# A minibinder against bacterial ribosomal protein uS9

## The starting complex

The starting design was a helical minibinder of 65 residues, modelled against the bacterial small ribosomal subunit protein uS9. Every structure and binding outcome described here was computed, and none was measured.

Target sequence: MAKTDQKTGEALGTGRRKSSVARVRVKEGSGKITVNGKAFDAFFVNEQDRRAVLDTFDAVGAREKLDTRIVVSGGGVTGQSGACRMGLARALVNMDTEYFAALRDGGFLTRDSRMKERKKPGLHGARRGTQFSKR

Starting binder sequence: GEEEEEEEDEEINFKSILRKNPEIALEYLEYLYKKDGISDRLYRRMLRRFREFLEEEERKKKEKQ

Predicted structure:
């Protein structure tokens, strides 16, 4: 599948947790979620793994509005649910940029959601990471 | 490797966000750099794509005048 194959309806996001990688595609729909071709509840049998992914939908209030198709590989099931969580958050920002603030504040866009807002800035201030042609 | 594939995915995702809302795209890029620790190389490449997008948009406006 080509990288520029996203012409309508589906927004791609990719997440990684340890050795697990999830490619998440969302589109407008009725709340159907599949993982590797299986129903979401059949793939993630552990409630905590399911909640990790569902909390992402709840953060933006989109749980019953989207159809989600996930392909995940590598690692164990808990790592895979974490990858799905991150990939979904990134797909949602791709789909509707207004979701960014909620997903950022909830810590869904990084690998370590428990340690949000404590990392030092990279190149802000006097470091000139943003001084090229803008303004 | 796997890191290179993730960087390509991040850049594709960024370009999609950029087309939809350049202001949010910039905030997203800065957040990834600060919180997710994307490499300096990826950050600079995505920032270059941001600047190129703005320049192209200005060129399109001038061509219509």
């Amino acid at each position: 599948m080509a990288k520029t194959d996203q012409k309508t309806g589906e927004a791609l996001g990719t997440g990684r947790r340890k050795s697990s990688v999830a490619r998440v595609r969302v589109k407008e729909g009725s709340g159907k979620i599949t993982v590797n071709g299986k129903a979401f509840d059949a793939f993630f049998v552990n409630e905590q793994d399911r909640r990790a992914v569902l909390d992402t939908f709840d953060a933006v209030g989109a749980r019953e509005k989207l159809d989600t198709r996930i392909v995940v590989s590598g690692g164990g099931v808990t790592g895979q649910s974490g990858a799905c969580r991150m990939g979904l958050a990134r797909a949602l920002v791709n789909m509707d940029t207004e979701y960014f603030a909620a997903l950022r504040d909830g810590g869904f866009l990084t690998r370590d959601s428990r340690m949000k807002e404590r990392k030092k800035p990279g190149l802000h201030g006097a470091r000139r990471g943003t001084q090229f042609s803008k303004r | 490797g796997e890191e290179e594939e993730e960087e390509e995915d991040e850049e594709i995702n960024f370009k999609s966000i950029l087309r939809k809302n350049p202001e949010i795209a910039l905030e997203y890029l800065e957040y990834l750099y600060k919180k997710d620790g994307i490499s300096d190389r990826l950050y600079r490449r995505m920032l270059r794509r941001f600047r190129e997008f703005l320049e192209e948009e200005e060129r399109k406006k001038k061509e219509k005048q």

The binder's first helix presented Glu6, Asp9 and Glu10 to target arginines, while its Ser16, Ile17 and Lys20 lay against target Val93 and Asn94. From the second helix, Ile24, Glu27, Tyr28 and Tyr31 covered a patch around target Phe100, and Asp36 paired with target Arg90. All mutations were made in the binder, and each variant was compared with the parent sequence, the best design up to that point.

## Helices 1 and 2 against the target's helical face

The first variant, Asn13Asp, changed a residue that grazed target Leu12, Gly13, Arg90 and Asn94. Predicted binding was reduced. The variant could not be placed reliably on the target, so no contacts were available to explain the loss.

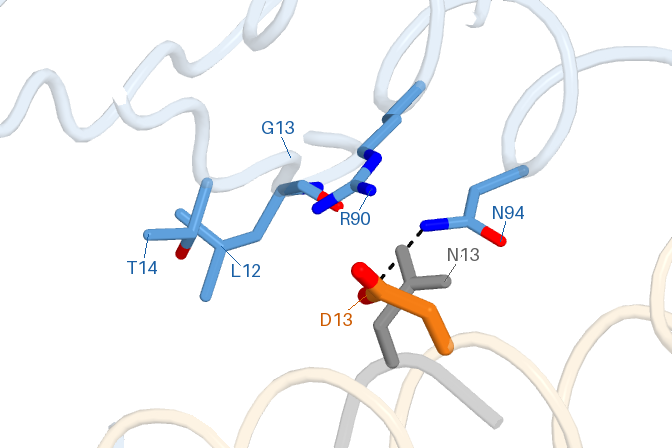
Asn13Asp near target Arg90 and Asn94, with the old side chain gray, the new one orange and target residues blue. In every panel, a dashed line is a polar contact in that particular model; the description keeps to bonds found in a majority of the models.

Glu10Leu + Ser16Asn replaced a salt bridge partner of target Arg90 and a hydrogen bond partner of target Asn94. Predicted binding was essentially unchanged. The binder shifted, Leu10 found no stable contact, Asn16 only brushed Asn94, and binder Asp36 lost its bridge to Arg90. These polar links seemed dispensable, although opposing effects could have cancelled.

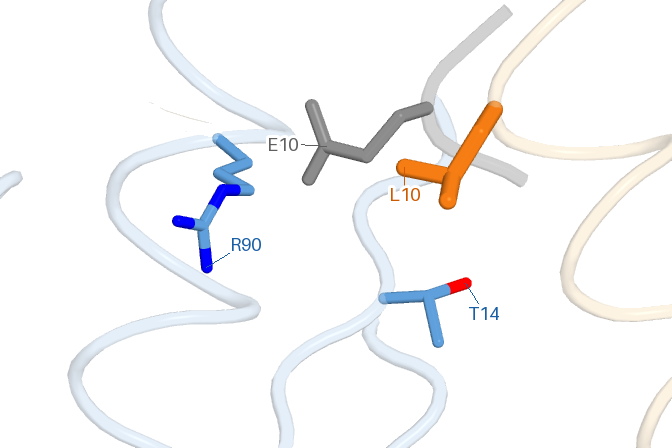
Glu10Leu with target Thr14 and Arg90.

In Glu27Trp + Lys34Glu, the original glutamate had rested on target Phe100, and the lysine had made no lasting contact. The variant was inferior by the score. No dependable pose emerged, and the cost could not be assigned to either mutation.

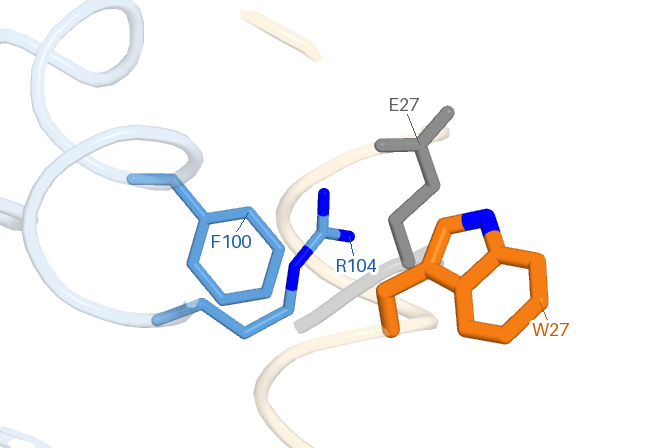
Glu27Trp with target Phe100 and Arg104.

Ile12Ala + Asn13Asp altered the isoleucine lying against target Lys3 together with its lightly contacting neighbour. This variant was predicted to bind more tightly and became the parent sequence. Asp13 formed salt bridges with target Lys3 and Arg90 and a hydrogen bond with target Asn94, while Ala12 hardly reached Lys3. The binder moved, so that its Glu3 paired with target Arg111 and its Glu6 took over from Asp36 at Arg90. Since Asn13Asp alone had been unfavorable, the smaller residue at position 12 may have let the carboxylate reach its partners, although Ile12Ala was never tested alone.

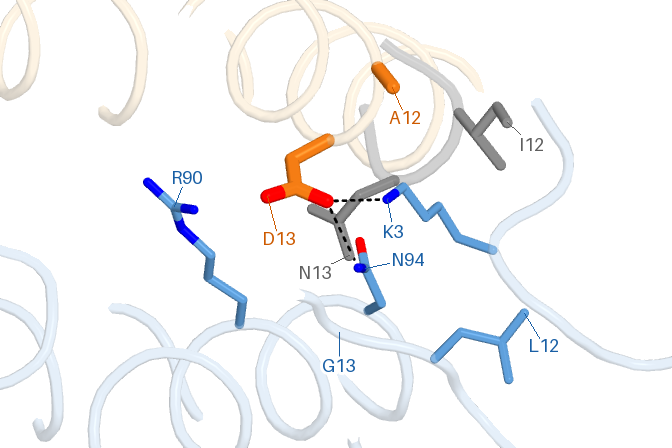
Ile12Ala + Asn13Asp with target Lys3, Arg90 and Asn94.

Glu3Gln + Ile24Tyr changed that new partner of target Arg111 and an isoleucine seated on target Thr97 and Phe100. Predicted binding fell sharply, and the pose became uncertain. Lost charge or crowding by the tyrosine ring could have been responsible.

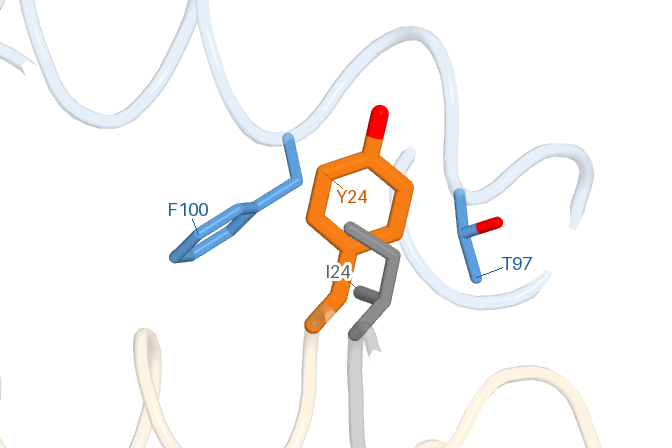
Ile24Tyr with target Thr97 and Phe100.

Glu2Trp + Asp13Glu involved a residue skimming target Lys18 and Ser19 and the aspartate linking target Lys3, Arg90 and Asn94. Weaker binding was predicted. In a shifted pose, Trp2 remained marginal, and Glu13 kept the hydrogen bond to Asn94 but formed neither salt bridge. The extra methylene probably misplaced the charge, though the tryptophan may have contributed.

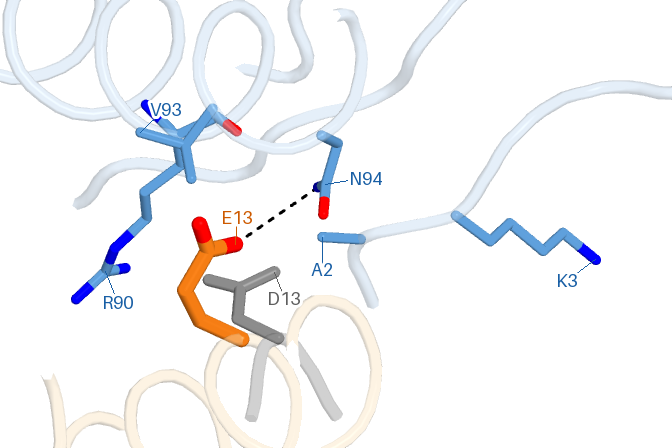
Asp13Glu with target Lys3, Arg90 and Asn94.

Glu10Leu was next made alone, at the glutamate paired with target Arg90. Predicted binding improved, and the mutation was carried forward. Leu10 scarcely contacted Arg90, but binder Asp36 gained a backbone hydrogen bond to target Arg111. With binder Glu6 also serving Arg90 in this parent sequence, another carboxylate may have been redundant, and leucine generally favors a helix.

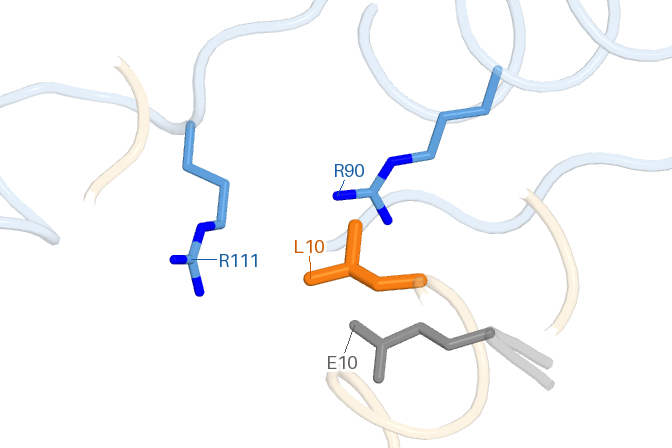
Glu10Leu with target Arg90 and Arg111.

## Helix 2 and the target's Leu109–Arg111 loop

Ala12Glu + Asp36Tyr replaced an alanine just touching target Met1 and Lys3 and an aspartate that held target Arg111 through a salt bridge and backbone hydrogen bonds. The result was inferior by the score. Glu12 made only glancing contacts. Tyr36 lay over target Leu109, Thr110 and Arg111 and hydrogen-bonded to target Arg90, while binder Glu6 lost its bridge to target Arg16. The broader packing apparently did not compensate for the accompanying changes.

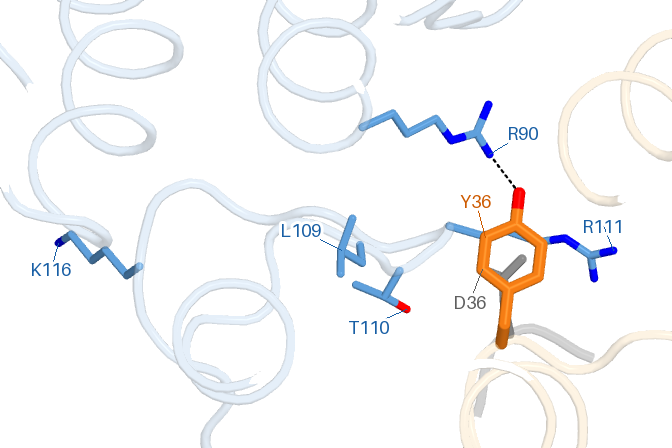
Asp36Tyr with target Arg90, Leu109, Thr110 and Arg111.

Asp36Val placed a small hydrophobic residue at the same link to target Arg111. Predicted binding stayed about level, and the parent sequence was kept. Val36 merely brushed target Leu109 and Thr110, and binder Glu6 lost its bridges to target Arg16 and Arg111. The aspartate's polar network therefore seemed less important than it looked.

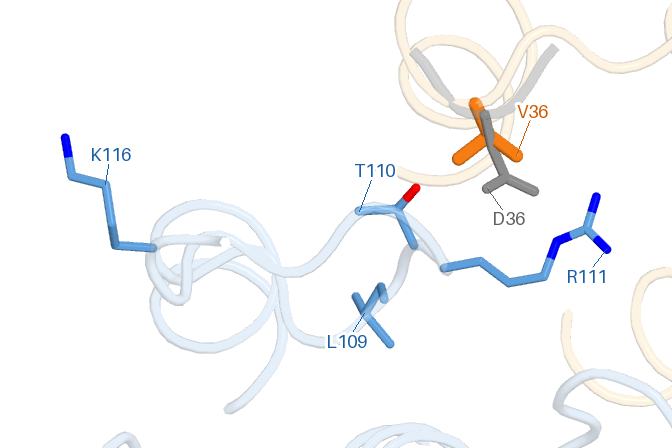
Asp36Val with target Leu109, Thr110 and Arg111.

Glu27Gln + Phe50Trp changed a glutamate that lay on target Phe100 and now paired with target Arg104, plus a phenylalanine away from the interface. There was no appreciable change in predicted binding. The binder shifted, Gln27 kept the Phe100 contact without the salt bridge, and Trp50 remained unengaged. Charge thus appeared optional at position 27.

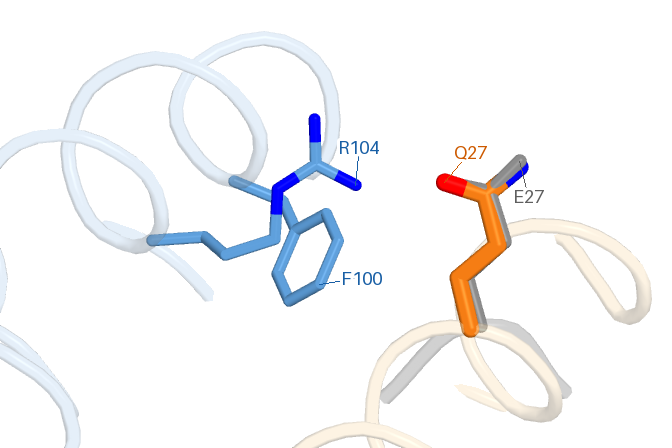
Glu27Gln with target Phe100 and Arg104.

Glu5Lys + Ile24Gln altered a salt bridge partner of target Arg16 and the isoleucine on target Thr97 and Phe100. This variant was predicted to bind much more weakly. Both new residues touched the same partners in a shifted pose, but Lys5 set a positive charge beside an arginine, and Gln24 put a polar amide on a largely nonpolar patch. Either mismatch could have caused the decline.

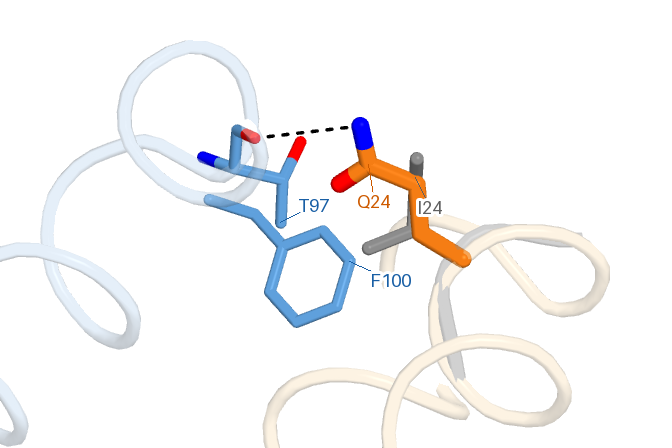
Ile24Gln with target Thr97 and Phe100, the old binder laid onto the new pose.

Asp36Tyr + Leu47Asn combined the aspartate holding target Arg111 with a leucine that no longer had a stable target contact. Predicted binding was reduced. Tyr36 again covered the loop and bonded to target Arg90, and Asn47 stayed clear of the target. Two unfavorable variants containing Tyr36, set against the neutral valine, suggested that the bulky ring was the difficulty, although it was never tested alone.

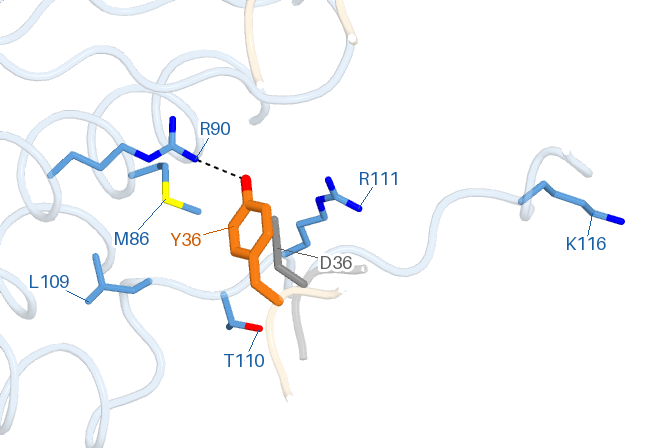
Asp36Tyr with target Arg90 and the loop from Leu109 to Arg111.

## The surfaces around target Asn94 and Arg104

Ala12Trp + Asp13Asn changed the alanine near target Met1 and Lys3 and the aspartate bonded to target Lys3 and Asn94. The variant was inferior by the score. Trp12 packed against target Lys3 and Leu12, whereas Asn13 lay on target Arg90 and lost both polar links. This was consistent with a preference for a small residue followed by aspartate.

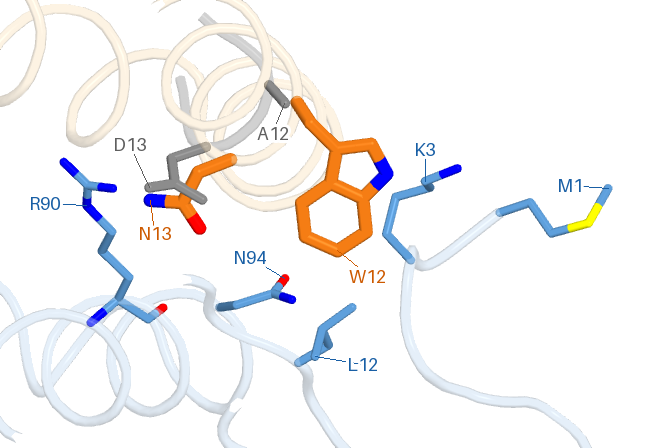
Ala12Trp + Asp13Asn with target Lys3, Leu12, Arg90 and Asn94.

Asp13Glu, on its own, lengthened the side chain joining target Lys3 and Asn94. Predicted binding was greatly reduced, and no trustworthy pose was obtained. Because the charge was conserved, the site probably depended on the shorter reach of aspartate.

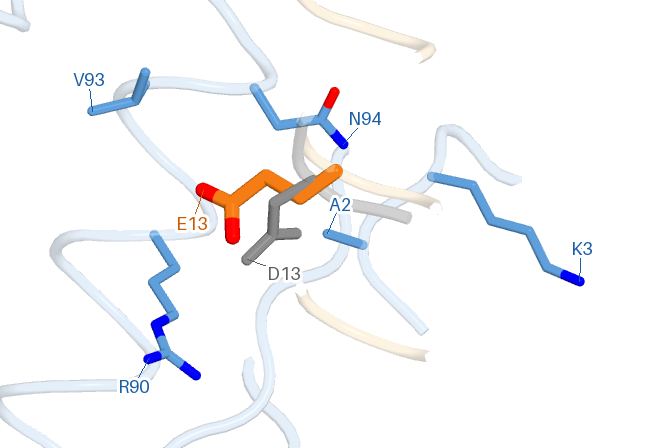
Asp13Glu with target Lys3, Arg90 and Asn94.

Tyr31Val replaced a ring that packed against target Arg104 and Leu109 and hydrogen-bonded to target Thr110. The prediction was for weaker binding. The binder shifted, and Val31 reached only Arg104. Valine was probably too short to span the site, and it is also a poor helix former.

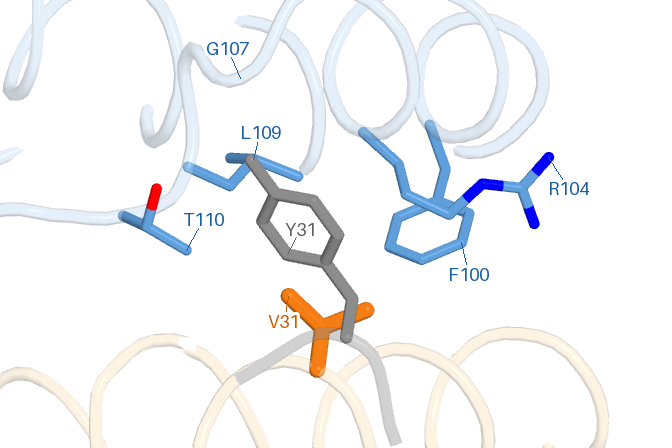
Tyr31Val with target Arg104, Leu109 and Thr110.

## Peripheral positions and the arginine contacts

Tyr33Ile + Arg51Met changed residues with no persistent target contacts. Predicted binding was about the same. After a shift in pose, Ile33 met target Lys120 and Met51 met target Ala126, but these contacts with the target's C-terminal stretch seemed to add little.

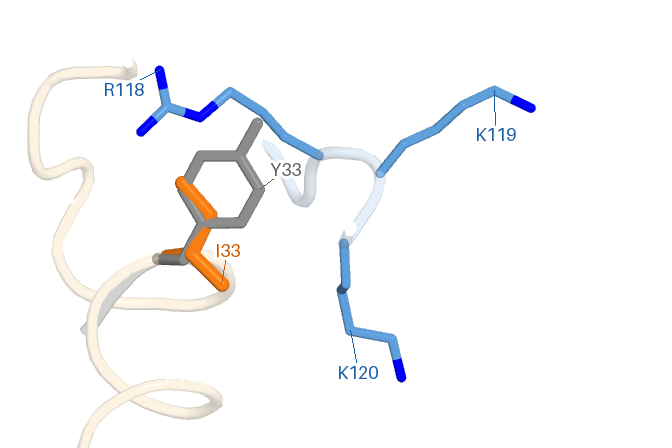
Tyr33Ile with target Arg118, Lys119 and Lys120, the old binder laid onto the new pose.

Gly1Ser + Tyr31Phe altered the unengaged N-terminal residue and the tyrosine contacting target Arg104, Leu109 and Thr110. Superior by the score, this variant became the parent sequence. Phe31 preserved the packing on Arg104 and Leu109 without the hydrogen bond, and Ser1 made no stable contact. Together with the valine result, this suggested that the ring mattered more than the hydroxyl, although the gain could not be credited to either mutation alone.

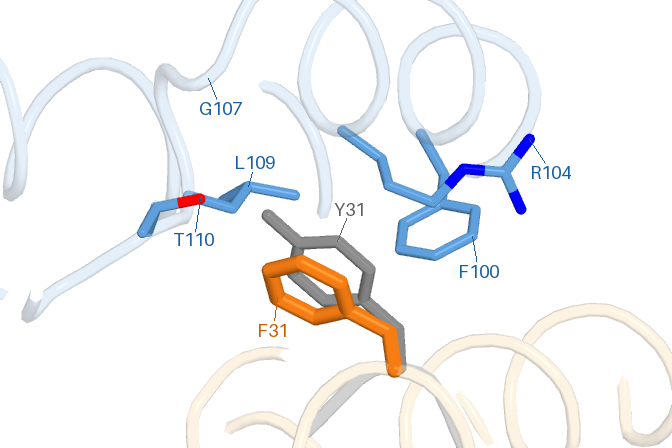
Tyr31Phe with target Arg104, Leu109 and Thr110.

Glu6Trp + Ile24Ala replaced the glutamate bridging target Arg16, Arg90 and Arg111 and the isoleucine on target Thr97 and Phe100. Predicted binding dropped steeply. In an altered pose, Trp6 packed among those arginines and target Met86 without neutralizing their charge, while Ala24 barely reached Phe100. Weakening an electrostatic and a hydrophobic contact at once was the likely cause.

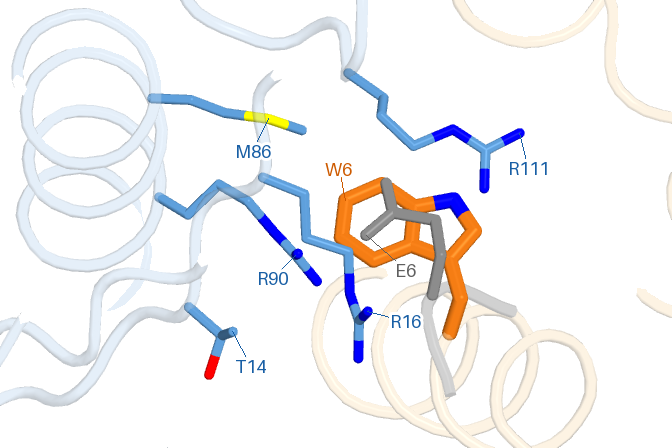
Glu6Trp with target Arg16, Met86, Arg90 and Arg111.

## The final design and the target's preferences

The best design carried Gly1Ser + Glu10Leu + Ile12Ala + Asn13Asp + Tyr31Phe. It was far superior to the starting design by the score, and its interface was predicted with confidence.

Final binder sequence: SEEEEEEEDLEADFKSILRKNPEIALEYLEFLYKKDGISDRLYRRMLRRFREFLEEEERKKKEKQ

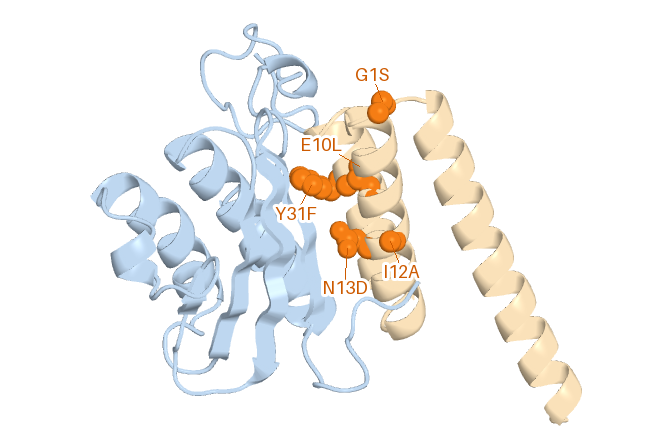
The final complex, with the target pale blue, the binder pale orange and side chains that differ from the start as orange spheres.

The predictions favored an acidic first helix facing the target's basic residues, with binder Glu5 and Asp9 at target Arg16 and binder Glu6 among target Arg16, Arg90 and Arg111. Placement mattered more than total charge, since leucine was preferred to glutamate at binder position 10. Position 13 favored aspartate, reaching target Lys3 and Asn94, provided that alanine sat beside it.

On the second helix, the predictions favored a medium-sized hydrophobic residue at position 24, against target Thr97 and Phe100. Every variant that replaced this isoleucine was predicted to bind far more weakly, although each carried a second mutation. Position 31 favored an aromatic ring across target Arg104 and Leu109, with no need for a hydroxyl. Position 27 tolerated glutamine, and position 36 accepted aspartate or valine.

The clearest substitutions to avoid were glutamate at position 13 and valine at position 31. Paired mutations also argued against lysine at position 5, tryptophan at position 6 and bulky residues at positions 12, 27 and 36. Additional contacts alone did not reliably improve predicted binding.